Researcher: A phenylalanine stands in a loop near the start of our target, a bacterial reactive intermediate/imine deaminase, and an 87-residue minibinder is modelled against it.

The target sequence is MTKSVFTPKAPRAVGPYSQAVLAGNMLFISGQLPFVPITGELISGDFQRAAEQVIKNISAILQEAGMELSNIVQTRVYLKKLKNFEVFNDIYSRYFQEPYPARAVIEISDLPKNADLEIEAVACKYE

The starting binder is GLRRAFDRLFERVKSYIVSYESFPEPGQLVLIIRVASGKIVAFVVEEHRGRIRFRVFPWEKYGEVLSEAAEDSLDRIVELFEEALRQ

The two are predicted to dock like this:
């Protein structure tokens, strides 16, 4: 059984997708961009603030599903510029702990509104 | 049902509304309002475990949620909304 997840505490989906889908005990979180919820302001030009906003958006979606960051088992990180990889790792390490999620980090040519990064995540909740 | 509960909520808060947006999500109706002070407040009217539940998300001017609440009672959720406006 699947169920869409929505919270006003994360950017609204503005197309044919959900913020996340809960399938059994697995939560599939759509790629999050560094938009501020409600206002729609894009955080750009400050990679640290952008990465933190993306993680905040993911955390809000997790909370709506009764989960937290420690439930994440996989992340896929899309960086506009791979030169930010070490800075990204520093920021990421503040929010995740062992055992770390499985992860891929890829440089991409473009993101909506020229965003600095996007992260998609999969989370799992056990009884 | 869900539409009726949403309409009741709207009627209870409409005097505070400067502008608003509303939209459906699966099993939910969402209302986002701006009030005279410039504050933005989101409500979610949803089916939860076979009952109607109201949730309120008052936003501070800089996009931070000050608090959030969930209630089965429309009167109670309106009371919490009004309290949040006074802060």
């Amino acid at each position: 059984m699947t169920k869409s997840v929505f919270t006003p505490k994360a950017p609204r989906a503005v197309g044919p997708y959900s913020q996340a889908v809960l399938a059994g005990n697995m939560l599939f979180i759509s790629g999050q961009l560094p938009f501020v919820p409600i206002t729609g302001e894009l955080i750009s030009g400050d990679f640290q603030r952008a990465a933190e906003q993306v993680i905040k958006n993911i955390s809000a979606i997790l909370q709506e599903a009764g989960m937290e960051l420690s439930n994440i088992v996989q992340t896929r990180v899309y960086l506009k510029k791979l030169k930010n990889f070490e800075v990204f790792n520093d920021i990421y390490s503040r929010y995740f702990q062992e055992p770390y999620p499985a992860r891929a980090v890829i440089e991409i040519s473009d993101l909506p509104k020229n965003a600095d990064l996007e992260i998609e995540a999969v989370a799992c909740k056990y009884e | 049902g869900l539409r009726r509960a949403f309409d009741r909520l709207f009627e209870r808060v409409k005097s505070y509304i400067v502008s608003y947006e509303s939209f459906p999500e699966p099993g939910q109706l969402v209302l986002i309002i701006r009030v005279a002070s410039g504050k933005i407040v989101a409500f979610v009217v949803e089916e939860h475990r076979g009952r109607i539940r109201f949730r309120v998300f008052p936003w501070e001017k800089y996009g931070e949620v000050l608090s959030e609440a969930a209630e089965d009672s429309l009167d109670r959720i309106v009371e919490l909304f009004e309290e949040a406006l006074r802060q």

How do they meet?

Modeller: The binder lays a four-stranded sheet against the target's Phe6, Pro8, Lys9, Arg12 and Ile38, all in loops, and reaches its helical Glu64. Every structure and binding change here is a computational prediction, not an observation. Each trial makes one mutation in the parent, the best design so far.

Researcher: The first trial takes binder Val65 to Phe. This loop valine rests against target Lys9.

Modeller: Predicted affinity is higher, and Phe65 is carried forward. The ring keeps Lys9 and also reaches target Pro8 and Ile38, while binder Trp59 gives up Pro8 and Lys9. The broader side chain probably covers this patch better.

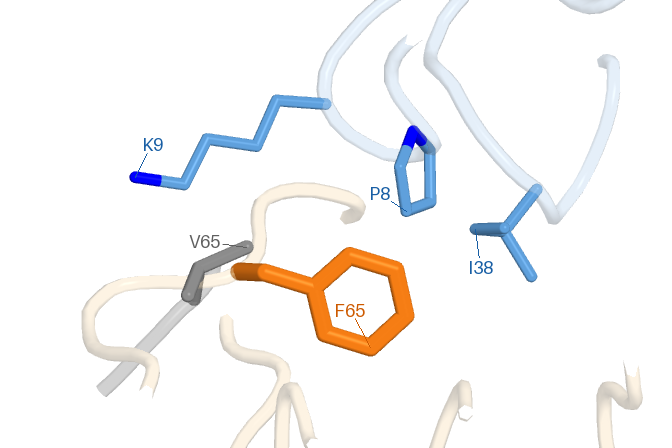
Val65 to Phe beside target Pro8, Lys9 and Ile38, with the old side chain gray, the new one orange and target residues blue. These views use one predicted model apiece and draw its polar contacts as dashes; the text follows the consensus of the predictions, so the two can differ.

Researcher: What about binder His48 to Asn? The histidine, on the third strand, has no lasting contact with the target.

Modeller: Predicted affinity is essentially unchanged, so the parent stays. Asparagine makes no regular contact either, which may be why the exchange matters little.

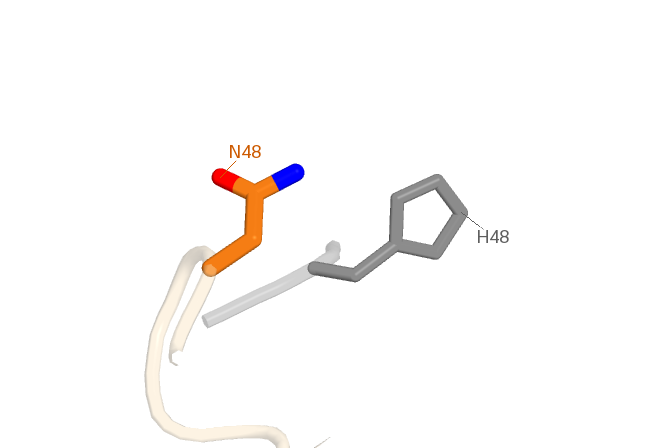
His48 to Asn, with no target residue near enough to draw.

Researcher: On the fourth strand, binder Phe57 lies against target Pro8 and Lys9. How does Phe57 to Asp fare?

Modeller: It underperforms badly in silico, and the binder cannot be placed reliably. Aspartate might seem a partner for lysine, but the loss suggests that the proline ring and the lysine's carbon chain need a nonpolar surface here.

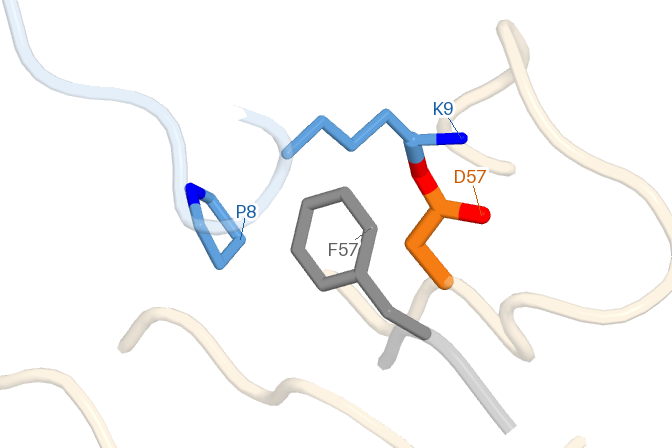
Phe57 to Asp near target Pro8 and Lys9.

Researcher: Binder Glu25, on the first strand, touches target Phe6. What does Glu25 to Asp do?

Modeller: It is predicted to weaken binding greatly, leaving no dependable arrangement of the complex. The charge is preserved but the chain is one carbon shorter, so reach may matter beside Phe6.

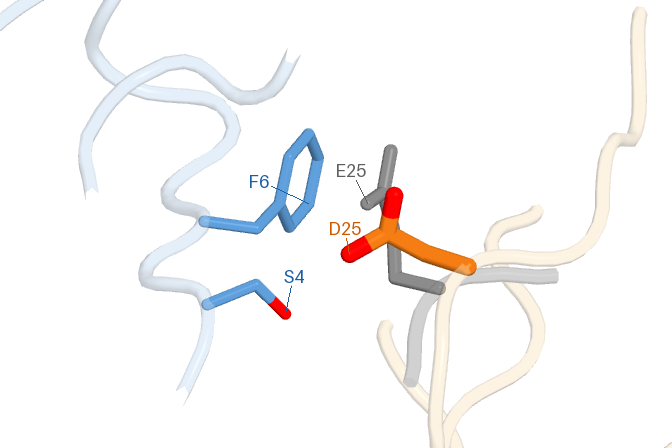
Glu25 to Asp near target Ser4 and Phe6.

Researcher: On the same strand, binder Phe23 contacts both Phe6 and Arg12 of the target. And Phe23 to Ser?

Modeller: The modelled interface deteriorates sharply, and the binder's position becomes uncertain. An aromatic ring can nestle against another ring and an arginine at once, and serine is presumably too small and polar to substitute.

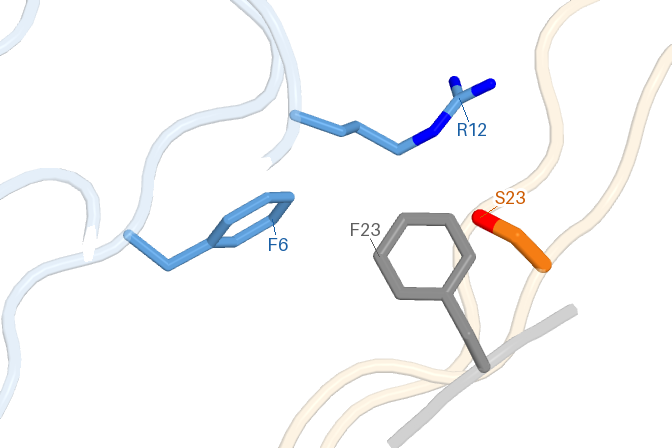
Phe23 to Ser near target Phe6 and Arg12.

Researcher: Suppose that ring between target Phe6 and Arg12 is replaced another way, Phe23 to Glu.

Modeller: That is computed to be highly unfavorable, again without a trustworthy placement. Glutamate could in principle pair with Arg12, but binder Glu21 already does so in the parent. Both replacements point to a need for the ring's broad nonpolar face.

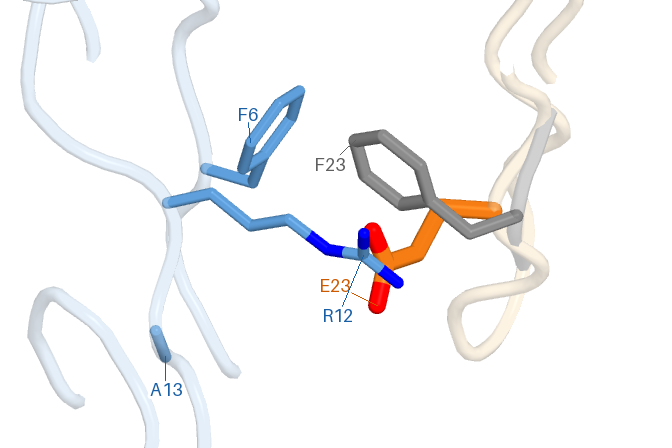
Phe23 to Glu, overlaid on the parent's pose, with target Phe6, Arg12 and Ala13.

Researcher: Binder Val30 meets target Phe6 from the second strand. What happens with Val30 to Ile?

Modeller: Predicted affinity is lower. Isoleucine still touches Phe6, so the contacts alone don't explain it. Its extra carbon may crowd a space that valine already fills.

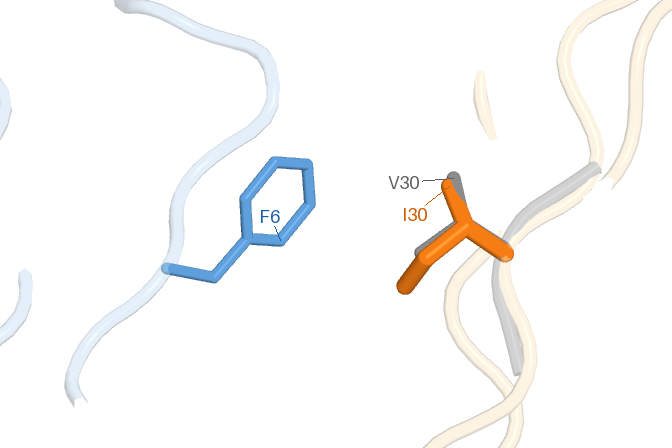
Val30 to Ile beside target Phe6.

Researcher: Then there is binder Glu68 to Phe, at a loop residue that forms a salt bridge with target Lys9.

Modeller: The variant underperforms the parent in silico. The salt bridge disappears and the ring finds no stable partner, although binder Trp59 picks up target Pro37. The charged tip of Lys9 seems better served by an acid.

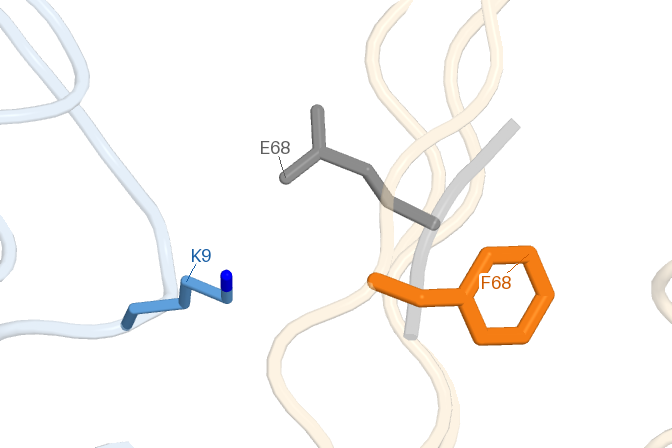
Glu68 to Phe near target Lys9.

Researcher: Back at the binder glutamate that leans on target Phe6, how about Glu25 to Gln?

Modeller: Predicted affinity is far lower, with no well-defined binding mode. Glutamine has the same reach without the charge, while aspartate had the charge without the reach. Both may be needed, though the Phe6 contact doesn't explain why charge would matter.

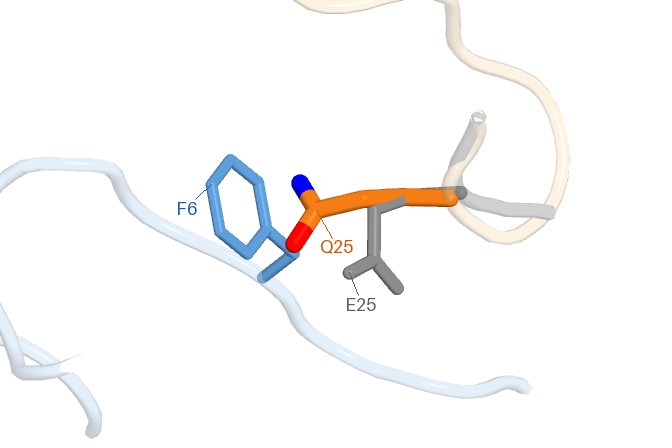
Glu25 to Gln, overlaid on the parent's pose, with target Phe6.

Researcher: Binder Ile40, on the third strand, sits against target Ile38. What comes of Ile40 to Trp?

Modeller: The modelled interface deteriorates severely, and the prediction no longer settles on where the binder sits. The bulky double ring probably lacks room beside Ile38.

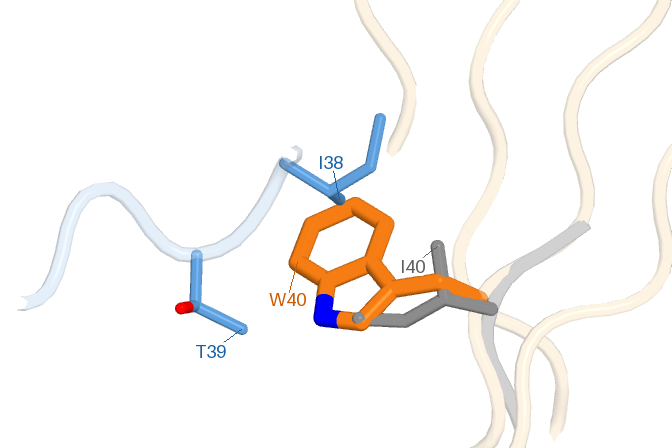
Ile40 to Trp, overlaid on the parent's pose, with target Ile38 and Thr39.

Researcher: Binder Glu60 is in a loop and has no consistent target contact. How does Glu60 to Leu compare?

Modeller: It is computed to be unfavorable. Leucine does reach target Ile38, but binder Glu68 now lies close to target Glu64. Repulsion between those acids may outweigh the added nonpolar contact.

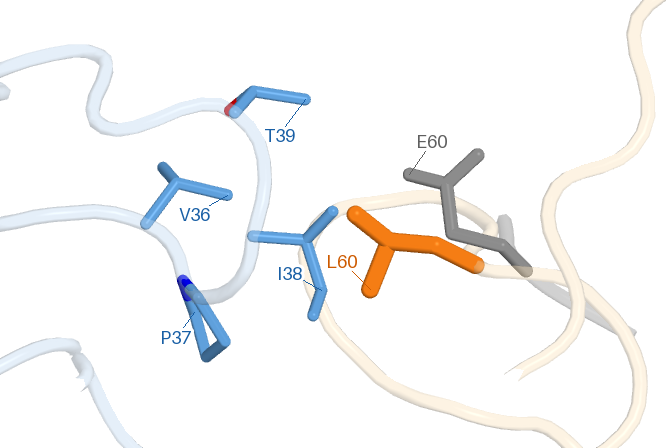
Glu60 to Leu near target Val36, Pro37, Ile38 and Thr39.

Researcher: And binder Glu25 to Trp, again at the residue touching target Phe6?

Modeller: It is predicted to weaken binding drastically, and no credible pose emerges. A ring might look a natural neighbour for Phe6, but tryptophan joins aspartate and glutamine in suggesting that glutamate's particular shape and charge suit this spot.

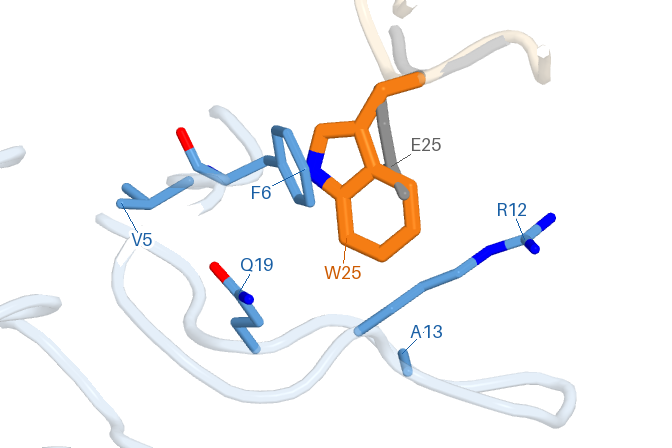
Glu25 to Trp, overlaid on the parent's pose, with target Val5, Phe6, Arg12, Ala13 and Gln19.

Researcher: What of Glu60 to Asp, at the binder loop position where glutamate stays clear of the target?

Modeller: It outperforms the parent by a wide margin in silico and becomes the new parent, with Phe65 retained. Asp60 has no regular target contact itself, but binder Trp59 regains target Pro8 and Lys9. Binder Phe65 releases Pro8 and Ile38, and a salt bridge from binder Glu64 to target Lys56 is lost. The shorter acid may shape the loop so that Trp59 sits better, an indirect effect.

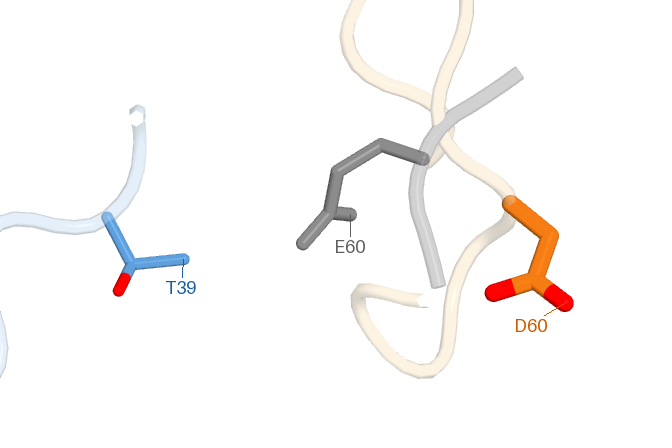
Glu60 to Asp near target Thr39.

Researcher: In this parent, binder Phe65 touches only target Lys9. What about Phe65 to His?

Modeller: The modelled interface deteriorates, even though histidine keeps that contact. Phenylalanine has now beaten both valine and histidine, so a large nonpolar ring probably suits the lysine's carbon chain best of the three.

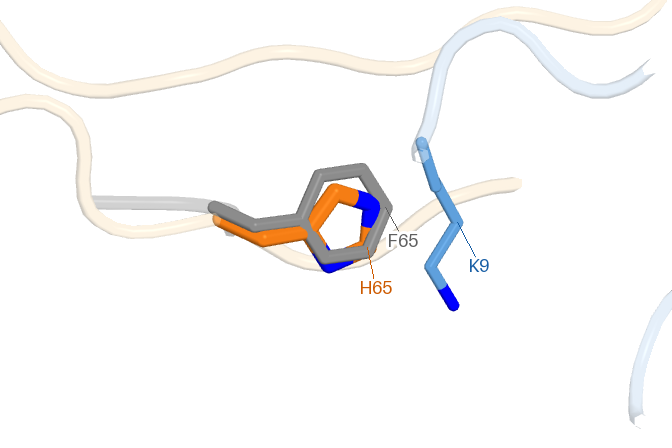
Phe65 to His beside target Lys9.

Researcher: Binder Val18 is on the first strand, with no sustained target contact. How does Val18 to Leu turn out?

Modeller: Predicted affinity is much lower. Leucine doesn't engage the target either, so the contacts offer no explanation. Valine favors strands more than leucine does, and the mutation might disturb the binder's own sheet.

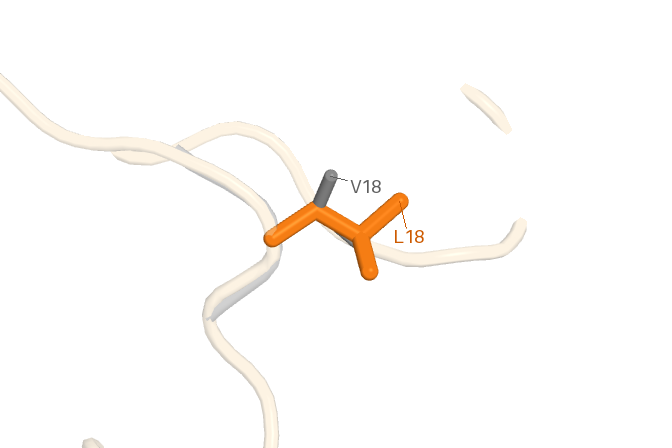
Val18 to Leu, with the parent overlaid on the new pose and no target residue near enough to draw.

Researcher: Returning to the binder isoleucine against target Ile38, what does Ile40 to Asp do?

Modeller: It performs about the same in silico, and the parent keeps Ile40. Aspartate still touches Ile38. Together with the tryptophan result, this suggests that a compact size matters more here than a nonpolar character.

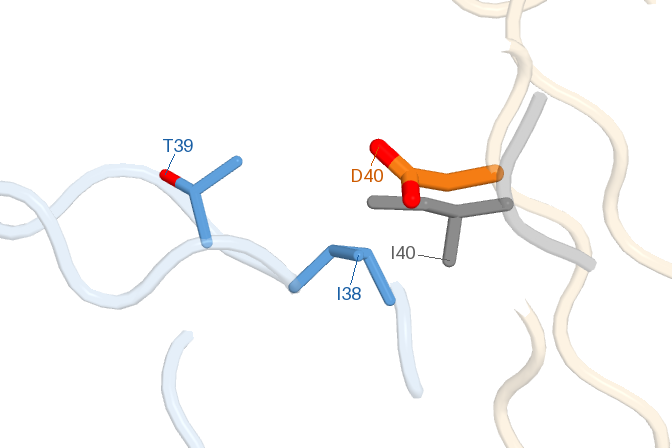
Ile40 to Asp near target Ile38 and Thr39.

Researcher: Binder Ala42, on the third strand, faces and touches target Pro8. How about Ala42 to Met?

Modeller: The mutation is computed to be strongly unfavorable. Methionine maintains the Pro8 contact, but its length may keep the sheet from settling closely against the target loop.

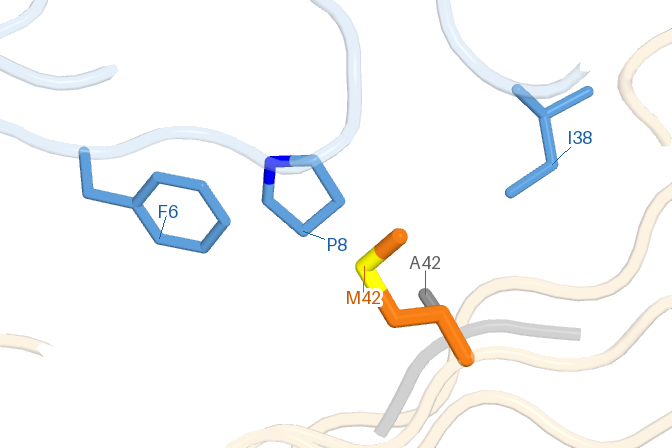
Ala42 to Met among target Phe6, Pro8 and Ile38.

Researcher: And Ala42 to Leu, at that same contact with target Pro8?

Modeller: Predicted affinity is far lower, and this time the binder's placement is unreliable. A branched side chain is probably hard to fit where alanine's single methyl group already meets the proline.

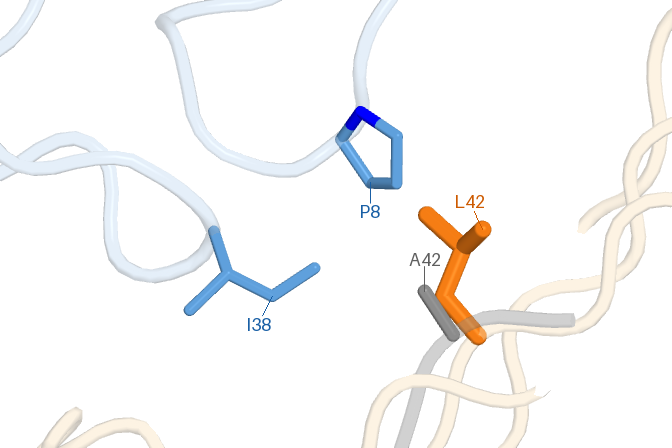
Ala42 to Leu near target Pro8 and Ile38.

Researcher: What if the alanine on target Pro8 becomes aromatic, Ala42 to Tyr?

Modeller: It is predicted to weaken binding, though less than methionine or leucine. Tyrosine touches target Pro8 and Ile38, while binder Ile32 loses Ile38. The flat ring may recover part of the cost of its bulk through that added contact, but alanine remains preferred.

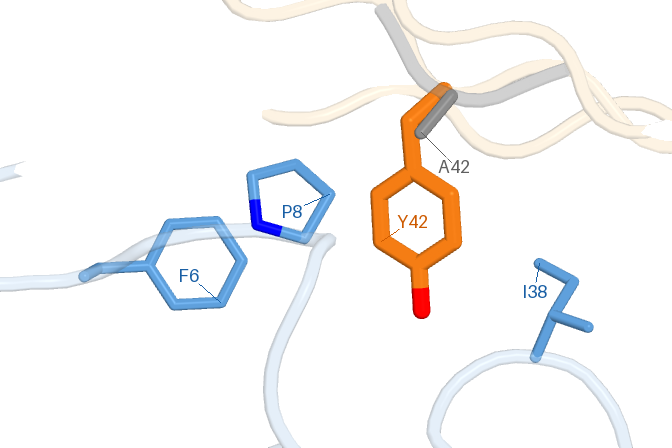
Ala42 to Tyr among target Phe6, Pro8 and Ile38.

Researcher: Which design comes out best overall?

Modeller: The one combining Val65 to Phe with Glu60 to Asp. Its predicted affinity is far higher than the starting binder's, and its interface is modelled with confidence.

Its sequence is GLRRAFDRLFERVKSYIVSYESFPEPGQLVLIIRVASGKIVAFVVEEHRGRIRFRVFPWDKYGEFLSEAAEDSLDRIVELFEEALRQ

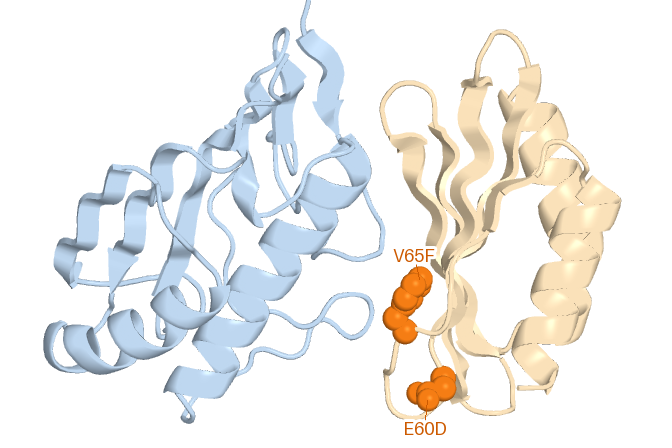
The final complex, with the target pale blue, the binder pale orange and the mutated Asp60 and Phe65 side chains as orange spheres.

Researcher: So what does this target want from a binder?

Modeller: The predictions favor a close-fitting sheet with aromatic rings over the target's loop. Around target Phe6, they favor the binder's aromatic Phe23, compact Val30 and specifically glutamate at position 25. Over target Pro8 and Lys9, they favor the ring of Phe57 and a small Ala42, with Phe65 along the lysine and Glu68 pairing with its charge. The short acid Asp60 seems to help binder Trp59 span target Pro8, Lys9 and Ile38.

The best design also keeps binder Val44 on target Pro8, Ile32 on target Ile38, and salt bridges from Glu21 to target Arg12 and Arg55 to target Glu64, though no trial mutates those binder residues.

The predictions argue against polar replacements for the binder's interface phenylalanines and against added bulk at positions 30, 40 and 42, although position 40 tolerates aspartate. They also favor keeping Val18, despite its distance from the target, and avoiding leucine at position 60, whose extra contact comes with lower predicted affinity.